The target is a DUF4440 domain-containing protein from Actinomycetes.

Target sequence: MDADELRRIERARLRALVEKDVVAAELVHADDFRLVTPSGLVWSKEEYLGGIANGEIDYRRFEAVSEIEVLADGALAVLRYRSAIEIAVKGNDSAKLDAWHLDVYAVGDDGMWRVRWSQATAIS

Starting minibinder sequence: MSESEMVRRVARSAREFARLRKRLEAAGVPAEDQRAEIREFARRRGISPEYAEVFLYVFEGYGPEALASLSEDEVAANIIMAAALHLRRKRRQ

Structure prediction before any mutation:
């Protein structure tokens, strides 16, 4: 896997979350995906994408604002970058978060790369 | 009151929660007393004890010093995420 391909996949993943494209999001998140939030809460794939679909999580901005650094070895890759996030519960004022993201991708039996873990650390 | 309206109340209170937290930490209030103040803060705003746990999750996750160093927006973003997760898990029960 080319590092630039992984960078494109990650940027597309973030766009899918912002655009509420749940079909695209389902394809790029592994079934056993976990998200660790800056406060230490852990989300499953079903919880995360369900929240996106229902408007409980409304990303108005979610993008890499630094280079996406890629460290790949065989069937695994780690992507690290700074993100700019703007998030709301639908119908409410938004809030902004600047975070380090560390995302782990794995290739599945079908040859598709999917994010397996995502961890965000808030930058104050 | 619907669960969605409760989440909206939590989200609307998030920046005031951040300001309360900064004041309590600056005043040297011990963590146990800060937890009591957080519960009372929620009660006064018509937030049920169940949803007051959202503020406490974020407080416990960071701890008092780290949470007090975050901006109001950063605290609010964390509260929004925690509230969304709380609602999601409750609907699955």
């Amino acid at each position: 896997m080319d590092a630039d391909e992984l960078r494109r996949i990650e940027r597309a993943r973030l766009r899918a979350l912002v655009e509420k494209d749940v079909v695209a999001a389902e394809l790029v998140h592994a079934d056993d995906f976990r998200l660790v939030t800056p406060s230490g809460l852990v989300w499953s794939k079903e919880e995360y994408l369900g929240g996106i679909a229902n408007g409980e999580i409304d990303y108005r901005r979610f993008e890499a604002v630094s280079e996406i650094e890629v460290l790949a070895d065989g069937a695994l890759a780690v992507l690290r970058y700074r993100s700019a996030i703007e998030i709301a519960v639908k119908g409410n004022d938004s809030a902004k978060l600047d975070a380090w993201h560390l995302d782990v991708y794995a290739v599945g039996d079908d040859g598709m790369w999917r994010v397996r873990w995502s961890q965000a650390t808030a930058i104050s | 009151m619907s669960e969605s309206e409760m989440v909206r109340r939590v989200a609307r209170s998030a920046r005031e929660f951040a300001r309360l937290r900064k004041r309590l930490e600056a005043a040297g209030v011990p963590a146990e007393d800060q937890r009591a103040e957080i519960r009372e803060f929620a009660r006064r705003r018509g937030i049920s004890p169940e949803y007051a746990e959202v503020f406490l999750y974020v407080f416990e996750g960071y701890g008092p010093e780290a949470l007090a160093s975050l901006s109001e927006d950063e605290v609010a973003a964390n509260i929004i995420m925690a509230a969304a997760l709380h609602l999601r898990r409750k609907r699955r029960q």

All structures and binding outcomes described here are computed, and none has been measured.

## Trial 1: R89F

According to the structural model, R89F greatly decreases binding relative to the starting design. Arg89, in the binder's fifth helix, forms a salt bridge with target Glu47 and a hydrogen bond to the backbone of target Val42. A phenylalanine side chain can make neither, which may be why the variant cannot be placed confidently on the target. The starting design remains the best design so far.

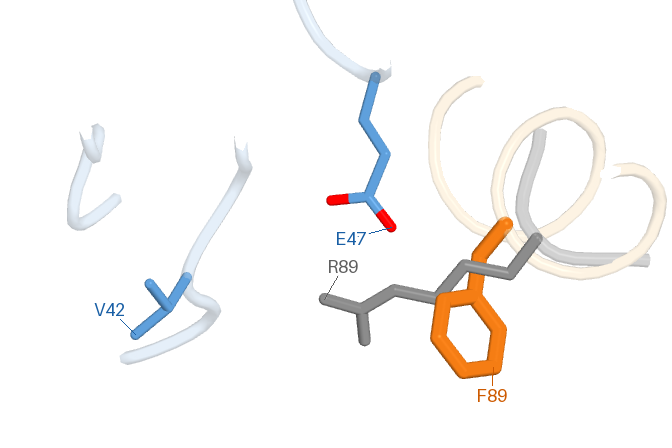
R89F laid onto the earlier design's pose, with the old side chain in gray, the new one in orange, and target Val42 and Glu47 in blue. Throughout, dashed lines are the polar contacts of just the one model drawn; the text goes by what most predictions agree on, which may be fewer bonds.

## Trial 2: Y62L/A66R

If Y62L/A66R is tested, it is expected to come out ahead of the starting design. In the binder's third helix, Tyr62 only grazes target Pro38 and Ser39, whereas leucine settles against Ser39. In the fourth helix, the long Arg66 just reaches target Ala122, where alanine has no steady contact. Binder Arg8 loses its contact with target Asn92. Either mutation could supply the benefit, and both are carried forward.

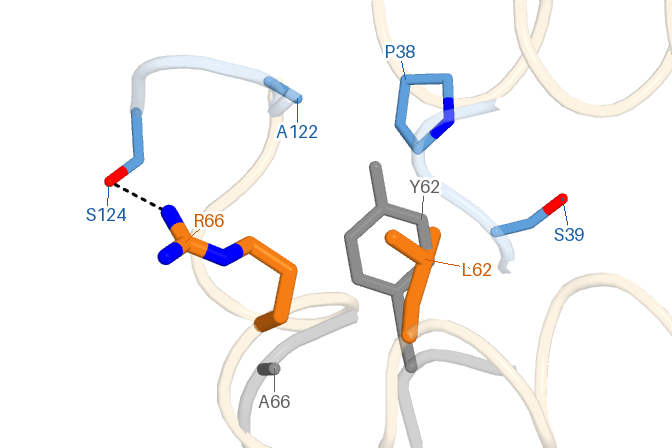
Y62L/A66R with target Pro38, Ser39, Ala122 and Ser124.

## Trial 3: A82M

Once A82M is made, the binder is predicted to grip the target more loosely than the best design so far does. Ala82, in the fifth helix, only brushes target Leu41, while methionine packs against it. Such a hydrophobic pairing would ordinarily seem favorable, so the contacts do not explain the decline. Alanine stays.

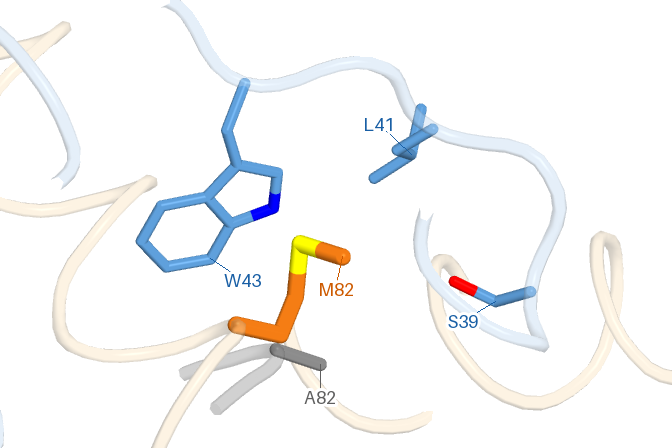
A82M with target Ser39, Leu41 and Trp43.

## Trial 4: Y57Q/S71P

When Y57Q/S71P is introduced into the best design so far, predicted binding improves. Binder Gln57, in the third helix, rests against target Leu41, which tyrosine only skims. Neither serine nor proline at binder position 71 makes a steady contact, though proline may stiffen this loop. Nearby, binder Leu70 now meets target Ala122. Binder Glu74 and Arg8 gain backbone hydrogen bonds with target Asp98 and Asn92 respectively, while binder Ile80 leaves target Ile87. The mutations' contributions cannot be separated, and both are kept.

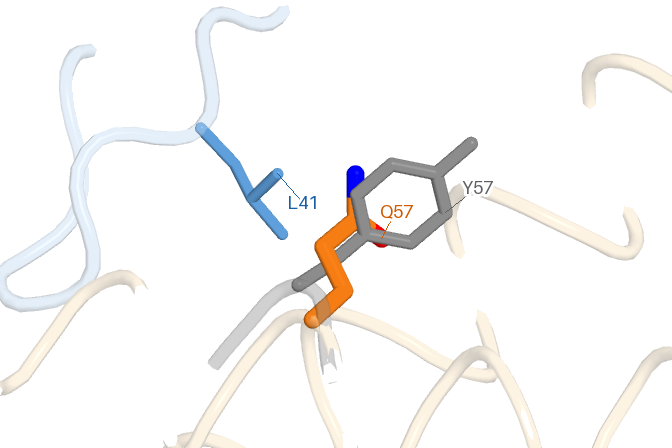
Y57Q with target Leu41.

## Trial 5: G61D/N78W

The structural model indicates that G61D/N78W sharply decreases binding, and the pair is dropped. Binder Asn78, in the fifth helix, lies against target Pro38 and hydrogen bonds to the backbone of target Ser39, a residue that Gly61 in the third helix touches lightly. The variant yields no reliable complex. Tryptophan may disrupt the hydrogen bond, or aspartate may crowd the same target loop, but the cause remains unresolved.

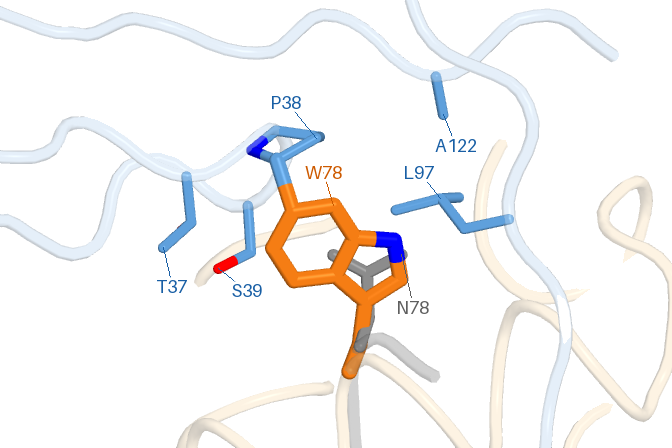
N78W with target Thr37, Pro38, Ser39, Leu97 and Ala122.

## Trial 6: N78Y

If tested, N78Y is expected to fall behind the best design so far. Tyrosine keeps the contact with target Pro38 and extends to Leu97 and Ala122, but gives up the hydrogen bond to the target's Ser39 backbone. Elsewhere, binder Val7, Arg8 and Gln57 lose contacts, binder Arg15 gains a salt bridge with target Asp93, and binder Arg12 approaches the like charge of target Lys90. The wider packing apparently fails to repay the losses, and Asn78 is retained.

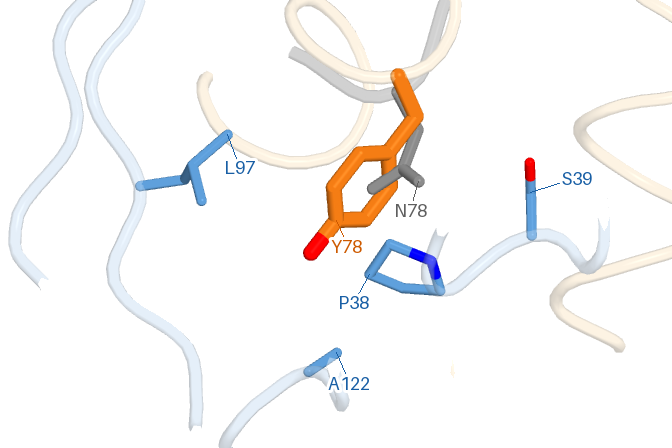
N78Y with target Pro38, Ser39, Leu97 and Ala122.

## Trial 7: V7I/I80F

With V7I/I80F, the binder is predicted to hold the target far more loosely than the best design so far does. Val7 in the first helix and Ile80 in the fifth sit against adjacent target residues, Val89 and Ala88. Both mutations add bulk, and no dependable binding arrangement emerges. Crowding is a plausible cause, though it cannot be assigned to either position. Neither mutation is kept.

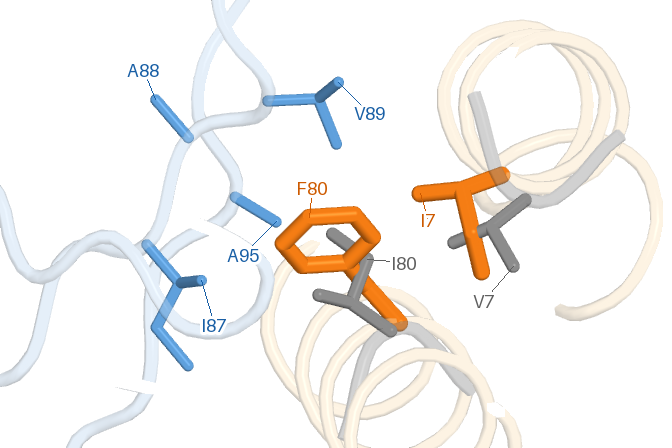
V7I/I80F with target Ile87, Ala88, Val89 and Ala95.

## Trial 8: N78H/I80L

When N78H/I80L enters the best design so far, computed binding declines steeply. Histidine, like tyrosine, reaches target Leu97 but lacks the hydrogen bond to target Ser39. Leucine, branched differently from isoleucine, shifts the contact of binder position 80 from target Ala88 to Val89. Binder Asp73 also lets go of target Ala95 and Lys96, and binder Ala84 of target Trp43, suggesting that the fifth helix is less well seated. The pair is discarded.

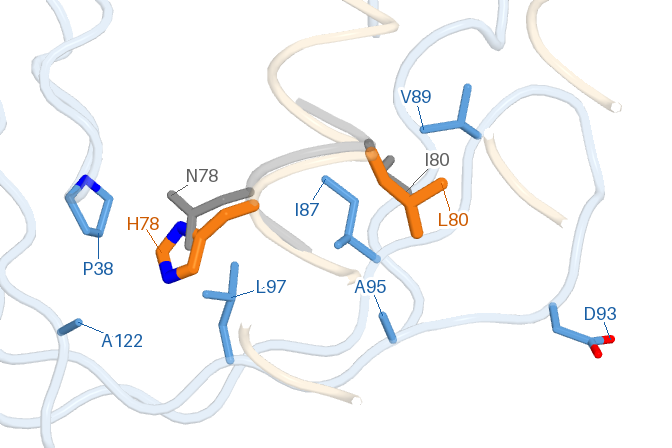
N78H/I80L with target Pro38, Ile87, Val89 and Leu97.

## Trial 9: A84F

In the structural model, A84F greatly decreases binding. Binder Ala84 fits against target Trp43 and Glu56, and with phenylalanine the model finds no convincing placement. The fifth helix probably runs so close to the target here that a methyl group fits and an aromatic ring does not. Ala84 is kept.

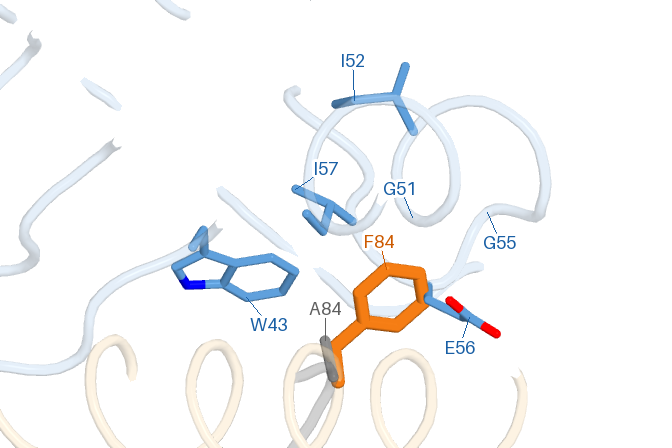
A84F laid onto the earlier design's pose, with target Trp43, Gly51, Glu56 and Ile57.

## Trial 10: M81F

If M81F is tested, it is predicted to come out about level with the best design so far. Met81, in the fifth helix, contacts a hydrophobic patch of target Trp43, Ile57 and Ile87. Phenylalanine keeps Ile87 and exchanges the others for target Tyr59, while binder Ala77 and Ile80 pick up target Ala95 and Ile87 respectively. The patch seems to accept either large nonpolar side chain, and methionine stays.

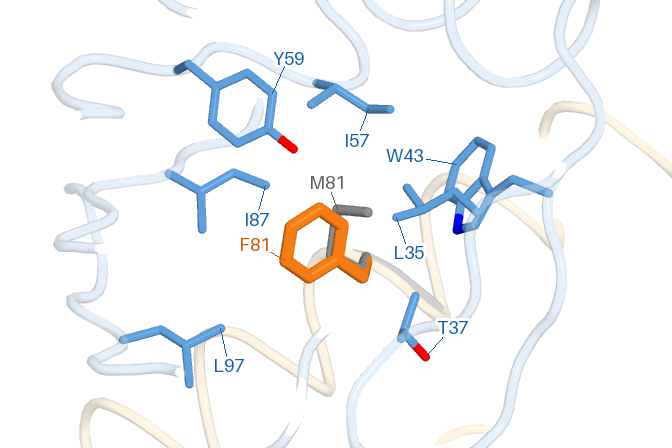
M81F with target Trp43, Ile57, Tyr59 and Ile87.

## Trial 11: A11L/L70Y

Once A11L/L70Y is made, the modelled grip is much weaker than that of the best design so far. Ala11, in the binder's first helix, lies just within reach of target Val89 and Asn92, and Leu70, in a binder loop, rests on target Ala122 and Ser124. Either larger side chain might obstruct the fit, but the resulting complex is too uncertain to tell. Both mutations are set aside.

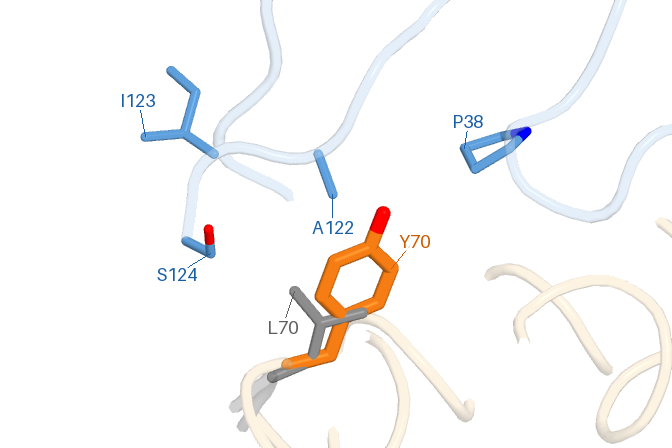
L70Y with target Pro38, Ala122, Ile123 and Ser124.

## Trial 12: G61L

Introducing G61L into the best design so far lowers predicted binding. Glycine hardly meets target Ser39, whereas leucine packs against both Ser39 and Leu41 of the target. Binder Asn78 meanwhile shifts its packing from target Pro38 to Ser39. The added bulk may disturb how this target loop meets the binder, a reading compatible with the earlier pair containing G61D. Glycine is retained.

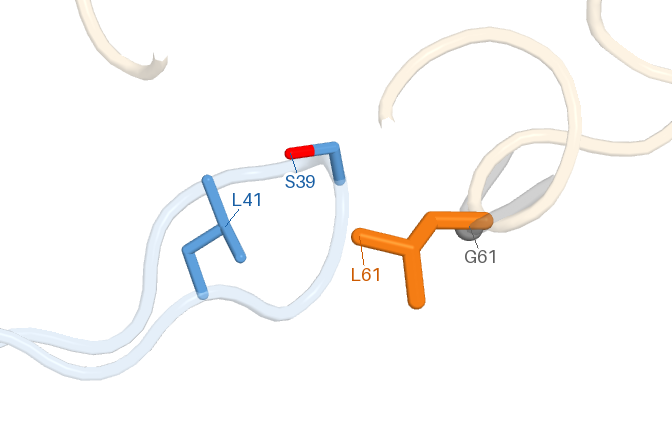
G61L with target Ser39 and Leu41.

## Trial 13: R15Q

According to the model, R15Q strongly decreases binding. Arg15 reaches from the binder's first helix to hydrogen bond with the backbone of target Ser94, while the shorter glutamine finds no lasting partner. Binder Val7, Arg8 and Ile80 also lose their contacts with target Val89, Asn92 and Ala88 respectively, although binder Arg12, Asp73 and Arg92 gain some packing. Arg15 may therefore anchor the binder along this target loop, and it stays.

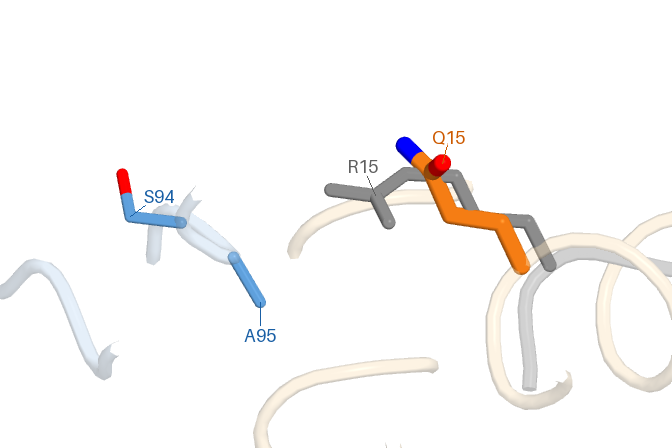
R15Q with target Ser94 and Ala95.

## Trial 14: V58A/R88K

If tested, V58A/R88K is expected to finish far behind the best design so far. Binder Val58, in the third helix, makes only glancing contact with target Ser39. Binder Arg88 faces a target helix, forming a salt bridge with its Glu46 and lying over its Gly50. The variant has no trustworthy bound structure. Lysine keeps the charge but lacks arginine's flat guanidinium group, and alanine could loosen the binder's own packing, so either might be responsible. Neither is adopted.

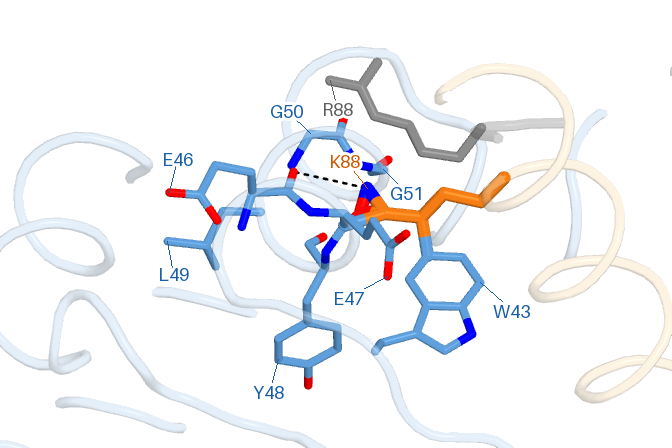
R88K with target Glu46, Glu47 and Gly50.

## Trial 15: A83L

Once A83L is made, the binder is predicted to grip the target more tightly than the best design so far does. Ala83, in the fifth helix, has no steady contact, but leucine reaches target Val89. Binder Ala77 gains target Ala95, and binder Ile80 gains target Ile87 and Ser94. This largely hydrophobic packing appears to outweigh the loss of binder Arg8's hydrogen bond and of binder Met81's contacts with target Trp43 and Ile87. A83L is carried forward.

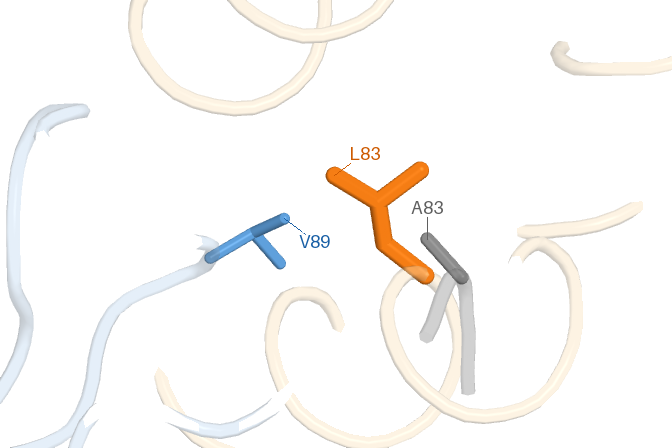
A83L with target Val89.

## Trial 16: N78Y

When N78Y is introduced into the best design so far, which now carries Leu83, predicted binding declines. Tyrosine again contacts target Pro38, Leu97 and Ala122 at the expense of the hydrogen bond to target Ser39. This time nothing is lost elsewhere, and binder Ala77 and Met81 even gain packing. That strengthens the inference that asparagine's hydrogen bond itself matters, and Asn78 remains.

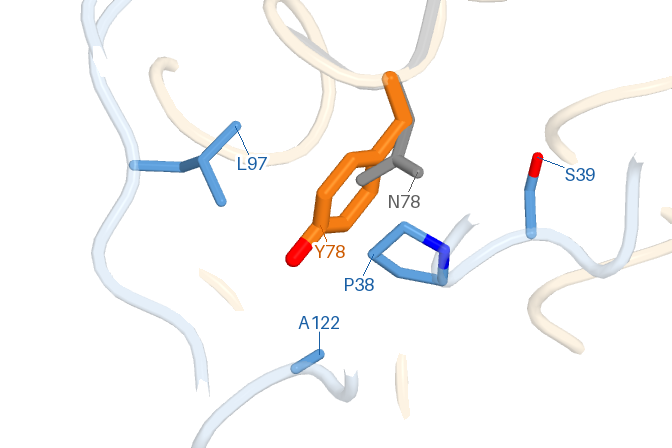
N78Y with target Pro38, Ser39, Leu97 and Ala122.

## Trial 17: A84Y/R92W

The structural model has A84Y/R92W decreasing binding by a wide margin. Binder Ala84 sits against target Trp43 and Glu56, and binder Arg92 forms salt bridges with target Glu46 and Glu47. The variant cannot be positioned with confidence. By analogy with A84F, tyrosine alone could account for this, though tryptophan also removes a charge suited to the acidic target helix. Both mutations are dropped.

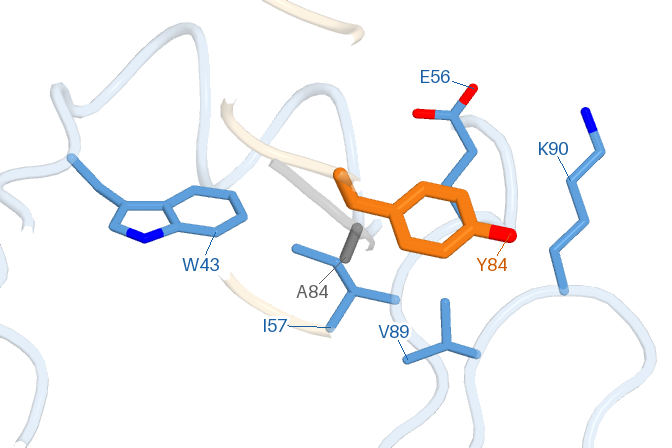
A84Y with target Trp43, Glu56 and Ile57.

## Trial 18: E74S

If E74S is tested, it is expected to come out ahead of the best design so far. Glu74, early in the fifth helix, rests on target Leu97 and hydrogen bonds to the backbone of target Asp98, but also brings its negative charge close to that aspartate. With serine, these contacts give way to a hydrogen bond between its own backbone and that of target Lys96. Binder Ser69 gains a hydrogen bond to target Ser124, against which binder Pro71 now packs. Relief of charge repulsion plausibly contributes, and E74S is kept.

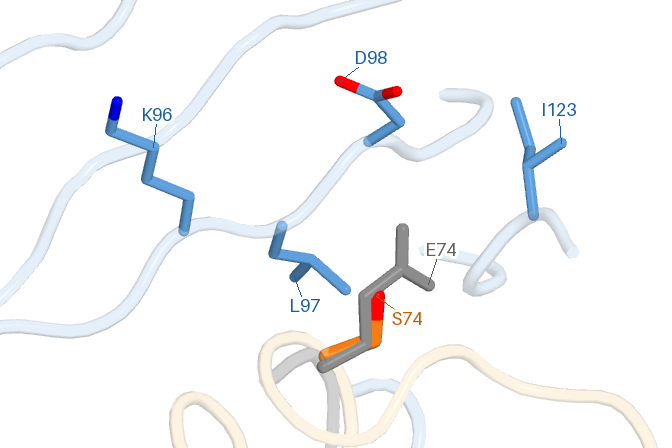
E74S with target Lys96, Leu97, Asp98 and Ile123.

## What the predictions favor

The best design overall carries Y57Q/Y62L/A66R/S71P/E74S/A83L. Its interface is modelled with confidence, and it is predicted to bind far better than the starting design.

Final sequence: MSESEMVRRVARSAREFARLRKRLEAAGVPAEDQRAEIREFARRRGISPEYAEVFLQVFEGLGPERLASLPEDSVAANIIMALALHLRRKRRQ

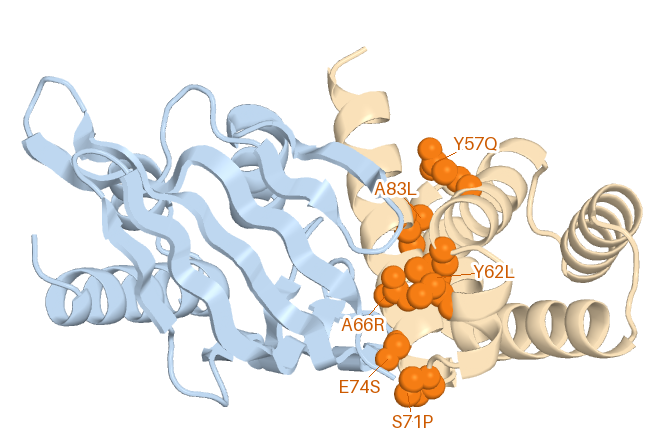
The whole final complex, with the target in pale blue, the binder in pale orange and the side chains that differ from the start as orange spheres.

The predictions favor an interface carried mainly by the binder's fifth helix, with a nonpolar middle. Binder Ile80, Met81, Leu83, Ala84 and Leu85 cover a surface that includes target Leu41, Trp43, Ile87 and Val89. Size matters along this stretch: binder position 83 benefits from leucine, 81 accepts methionine or phenylalanine, and 82 and 84 do better with alanine than with the larger residues tried. At the end of the helix, the predictions favor keeping binder Arg88, Arg89, Arg91 and Arg92 opposite target Glu46, Glu47 and Glu56, although only Arg89 is tested alone.

Around this core, the favored side chains hydrogen bond to the backbone of target loops, as binder Asn78 does with target Ser39 and binder Arg15 with target Ser94. Small, neutral serine is preferred to glutamate at binder position 74, near target Asp98. At the binder's edges, Leu62 with Arg66 and Gln57 with Pro71 are supported only as pairs. The predictions argue against adding bulk at binder positions 61, 82 and 84, and against trading a backbone hydrogen bond or a salt bridge for an aromatic ring, even when that ring touches more of the target.